Editing a nanobody against a Clostridium DUF3783 protein

The target is a DUF3783 domain-containing protein from Clostridium, or possibly one domain of it. Its largely helical binding site includes a strand and some loop residues, and mixes hydrophobic with charged side chains.

Target sequence: MAINYQCILAYGLTQEELDKIQKRRLKVKEVTNENASMRIVDILCEESKENTYAELPVNEKALIFNGYNDKELRNAIKFIRTFIEGGVLAVVTEQSSKWTFKDLMEHLIEEREWYKAKGQLK

Starting nanobody: QLQLVESGGGLVQAGGSLRLSCTASGSAFIMGWFRQGPGKEREFVAYITSRDGSTYYADSVKGRFTISRDNAKNTLYLQMNSLKSEDTAVYYCAAFGLSVDLPDVWGKGTRVTVSS

Computed backbone of the complex, before any changes:
């Protein structure tokens, strides 16, 4: 299974936001509750799986970048941040590709909140 | 500022064992080990997550190295067994995030030399 093609796994974006990304010719694969329990690698390889449903937070956005080098990643993030605030952003790694989308997203949110709480405590 | 201090590096014979330690001045959500061999790019070795203590290893060290964490001591360990000359490197402790928005924190490194 090849996971070296360039795309963005996206959750929680509005249709307008998705359209802006696609208009820039950046490949987007939308994740919803319907495929949230699939492993990242299986989503990227477009595997057909059963029992893929999971509940994701309704007020969160996630963008997970696959196949971007450092320069491409910086440019993509700069563009995306012109119209998307908040959320969690990460890259797919060999290790994280084995996680379900739900597990990765929950981890990213916990990570963000952990550091946010730490910065608020002296 | 979070500070990471590695220790335990040294000279060891091939086939031998060594245990690296990394003492942190505070808590980090993910901690791990990276290494940089002579003339090579820094490469991932292992990390452990705070979420559930899950461990992840590079294929080159799987089965030989074991990462562990003592949360009471804010100390990360890397047990290195069956060492090979290819394991010769400066080993760096790191506290990092999976999010691209979070900065990484690195130790100064500890040198491991595996003699044949």

All structures and binding outcomes here are computational predictions, not measurements. Every edit is to the binder, and numbering runs sequentially along each chain, without an antibody scheme.

Round 1. Problem: What does lengthening an acid, D101→E, do? Solution: Predicted affinity increases. Both acids form a salt bridge with target R81, so the extra reach may improve its geometry. Elsewhere, binder D59 pairs with target K98 and binder L98 meets target L108, while binder F29 leaves target H107. E101 joins the parent sequence, the running best on which each round builds.

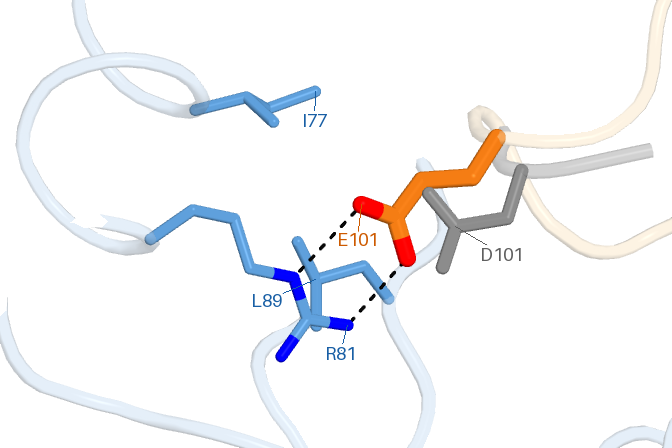
D101→E near target I77, R81 and L89, with the old side chain gray, the new one orange and target residues blue. Each close-up shows one of several predicted models, with close polar atoms joined by dashes; some don't hold up in repeat predictions, and the text doesn't count them.

Round 2. Problem: What follows from F29→L, R51→I and E101→W? Solution: Predicted affinity decreases sharply, and the parent sequence stays. The binder cannot be placed reliably. The edits remove a ring lying against target E110, E111, W114 and Y115, plus salt bridges to target E110 and R81. Any of these losses could contribute.

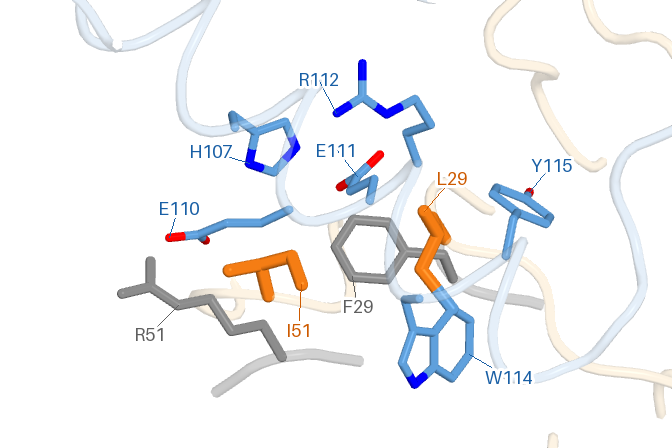
F29→L and R51→I with target E110, E111, W114 and Y115.

Round 3. Problem: How does R51→K compare? Solution: Predicted affinity is about the same. Lysine keeps the positive charge, the packing and the salt bridge with target E110. The parent sequence retains arginine.

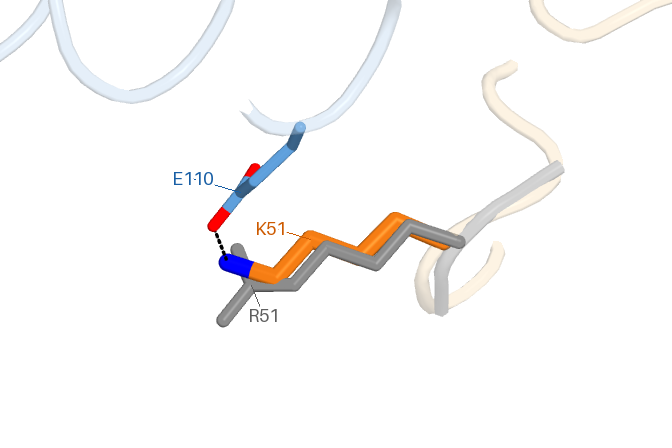
R51→K beside target E110.

Round 4. Problem: What about S50→H, R51→H and E101→W? Solution: The set decreases predicted affinity and is dropped. The histidines preserve contact with target W114 and E110, and the tryptophan rests on target L89. However, salt bridges to target E110, R81 and K98 disappear, and the new packing apparently fails to compensate.

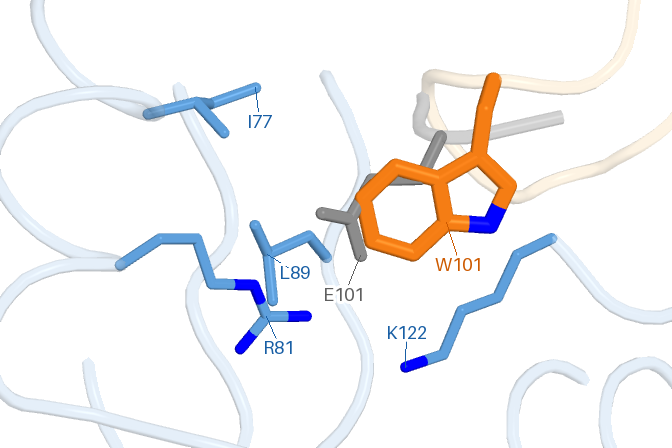
E101→W near target I77, R81 and L89.

Round 5. Problem: What happens with an aromatic ring, R51→F? Solution: Predicted affinity barely moves, and arginine stays. Phenylalanine trades the salt bridge with target E110 for packing against target H107, which may offset the loss.

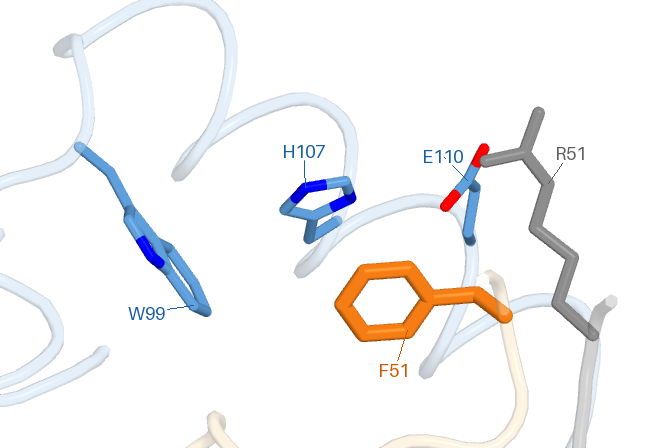
R51→F near target W99, H107 and E110.

Round 6. Problem: How do A28→F, F29→L and L98→H fare? Solution: A large decrease in predicted affinity rules them out. The binder adopts a different pose, with H98 making a backbone hydrogen bond to target V91. Binder F28 finds no stable partner, and position 29 gives up its broad helix contact to graze target D70. No single edit can be blamed.

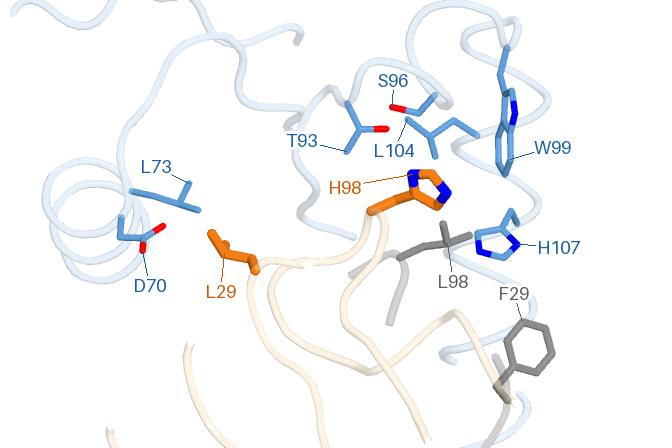
L98→H and F29→L with target D70, S96, W99 and L104.

Round 7. Problem: What do G97→S and S99→L bring? Solution: Predicted affinity increases. Where glycine hardly reaches target E111, serine hydrogen-bonds to it. Position 99 exchanges hydrogen bonds with target L89 and E111 for packing against target V88, L108, E111 and R112, a partly hydrophobic patch that plausibly suits leucine. Either edit may help, and both enter the parent sequence.

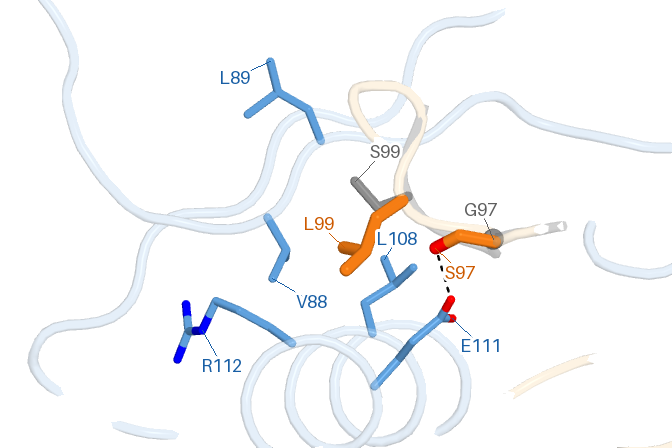
G97→S and S99→L among target V88, L108, E111 and R112.

Round 8. Problem: Where do T49→I, S50→T and L102→I lead? Solution: They increase predicted affinity, and all are carried forward. Binder I49 settles against target H107, which threonine only brushes. Binder I102 keeps target Y115 and adds L121, while binder T50 has no lasting contact. Added nonpolar packing is a likely cause, though the contributions cannot be separated.

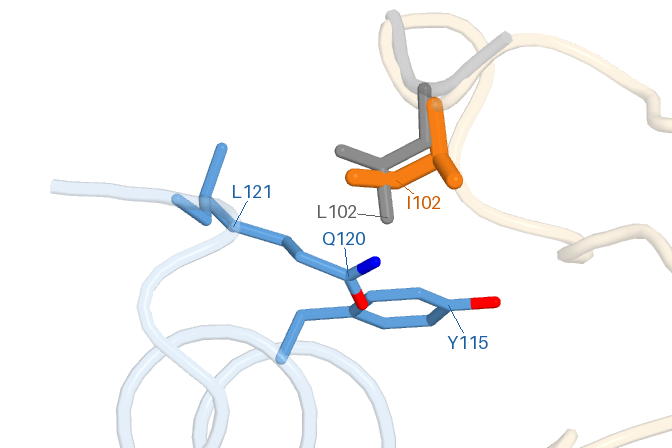
L102→I near target Y115, Q120 and L121.

Round 9. Problem: What is the effect of I30→L, R51→T and D104→N? Solution: Predicted affinity holds level, so the parent sequence stands. Position 30 still touches target E111, and position 104 has no stable partner. Binder T51 loses the bridge to target E110 but meets W114, and binder F29 regains target Y115, perhaps balancing the loss.

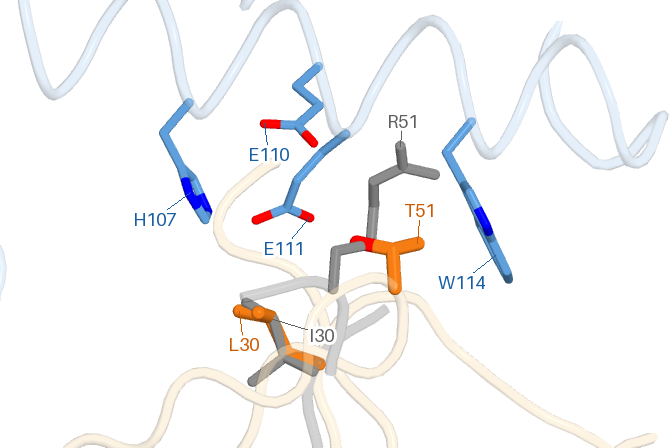
I30→L and R51→T near target E110, E111 and W114.

Round 10. Problem: What comes of S27→T, A28→L and L98→E? Solution: Predicted affinity decreases steeply, and the edits are discarded. The pose shifts: binder L28 reaches target Y115, but binder residues 27, 29 and 30 lose packing. Position 98 loses its hold on target H107 and E111. A charge near acidic E111 may be unwelcome, though this round does not isolate it.

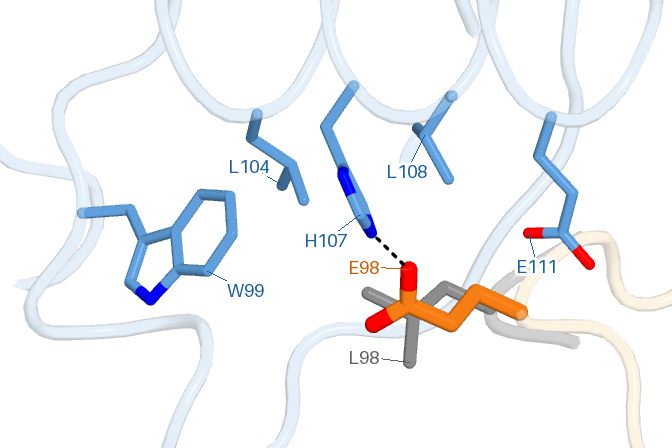
L98→E among target W99, H107, L108 and E111.

Round 11. Problem: How does R51→Y perform? Solution: There is a large decrease in predicted affinity, and arginine remains. A hydrogen bond replaces the packing and salt bridge with target E110. The contacts do not explain so large a drop, given that phenylalanine is tolerated in an earlier parent sequence.

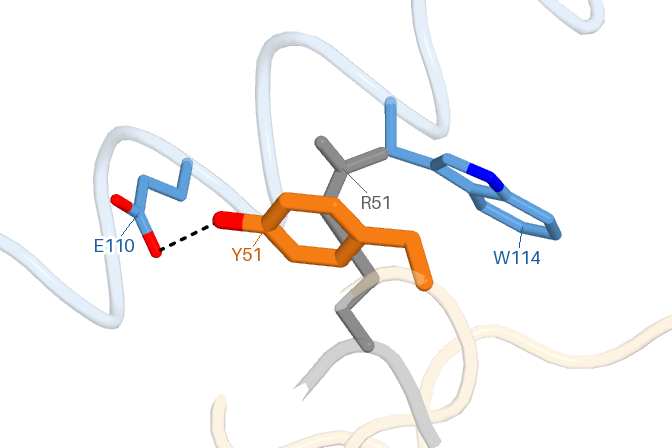
R51→Y beside target E110 and W114.

Round 12. Problem: What does R51→T do alone? Solution: It decreases predicted affinity and is not kept. The short, neutral threonine only skims target E110 and W114, so the salt bridge seems to be lost with nothing in exchange.

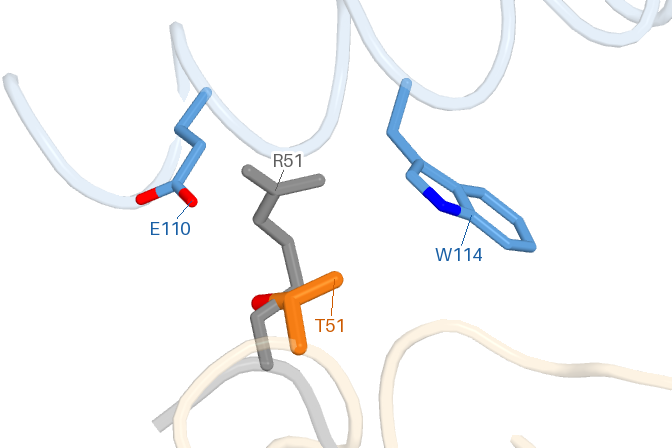
R51→T beside target E110 and W114.

Round 13. Problem: What about a polar amide, L98→Q? Solution: Predicted affinity decreases greatly, so leucine stays. Glutamine hydrogen-bonds to target H107 instead of packing against it, and keeps the backbone bond to target E111. Binder I30, I49 and Y56 all lose packing, suggesting that a hydrophobic residue here supports the surrounding interface.

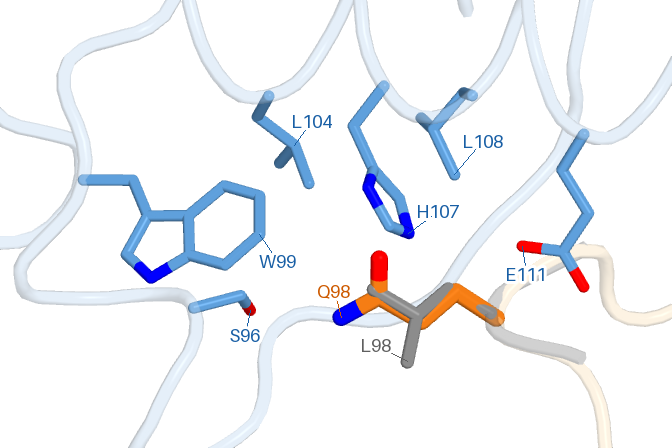
L98→Q among target W99, L104, H107 and E111.

Round 14. Problem: How do R51→T, P103→E and D104→N combine? Solution: Predicted affinity is essentially unchanged, and none is adopted. Threonine again forfeits the bridge to target E110, while binder S27 gains a hydrogen bond to target K118. Positions 103 and 104 lack stable target contacts before and after, so any compensation is presumably indirect.

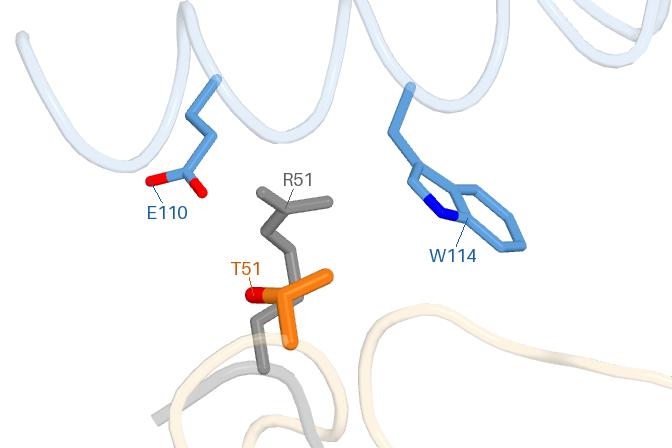
R51→T with target E110 and W114.

Round 15. Problem: What results from I30→N, R51→T and P103→E? Solution: Little changes in predicted affinity, and the parent sequence stays. Asparagine replaces packing against target E111 with a hydrogen bond. The bridge to target E110 goes, while binder F29 recovers target Y115, possibly an even trade.

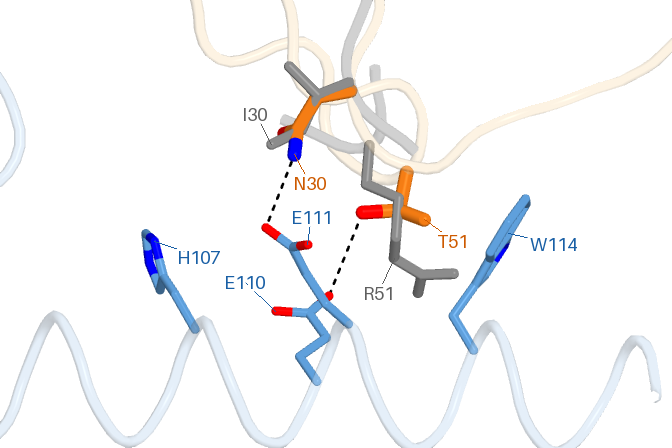
I30→N and R51→T near target E110, E111 and W114.

Round 16. Problem: What happens when R51→T accompanies P103→E? Solution: Predicted affinity roughly matches that of the parent sequence, which is retained. Threonine again barely reaches target E110 and W114. Comparison with round 12 suggests that P103→E offsets its cost, but the contacts do not show how.

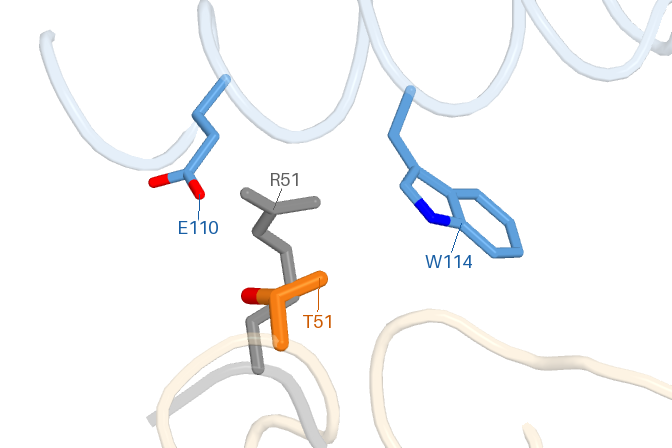
R51→T next to target E110 and W114.

The best design comes from round 8 and carries T49→I, S50→T, G97→S, S99→L, D101→E and L102→I. Its predicted affinity is far above the starting nanobody's, and its interface is confidently modelled.

Final sequence: QLQLVESGGGLVQAGGSLRLSCTASGSAFIMGWFRQGPGKEREFVAYIITRDGSTYYADSVKGRFTISRDNAKNTLYLQMNSLKSEDTAVYYCAAFSLLVEIPDVWGKGTRVTVSS

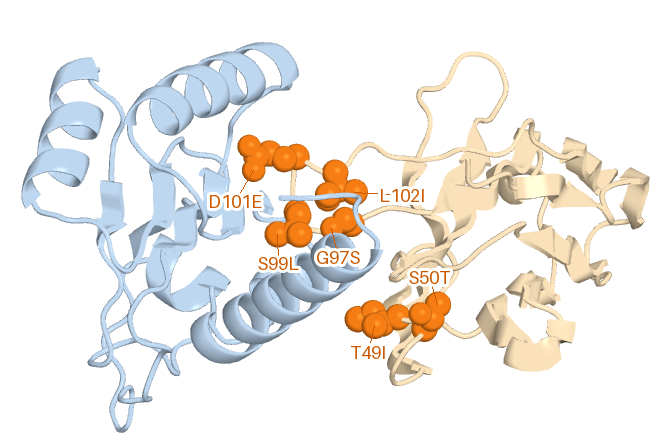
The final complex, with the target pale blue, the binder pale orange and side chains that differ from the start as orange spheres.

What does this target want? The predictions favor a largely hydrophobic binder loop: L98 against target H107, L99 against target V88 and L108, the unedited V100 along target L89 to V91, and I102 against target Y115 and L121. Polar partners complete it, with serine 97 bonding to target E111 and glutamate 101 pairing with target R81.

Outside that loop, the favored design places aromatic F29 along target H107 to W114, nonpolar I49 on target H107, and a long, positive side chain at 51 beside target E110. Phenylalanine at 51 is also tolerated where tried. The predictions argue against glutamine at 98, and against tyrosine or an unaccompanied threonine at 51. They also disfavor histidine or glutamate at 98, leucine at 29 and tryptophan at 101, although that evidence comes only from combined edits.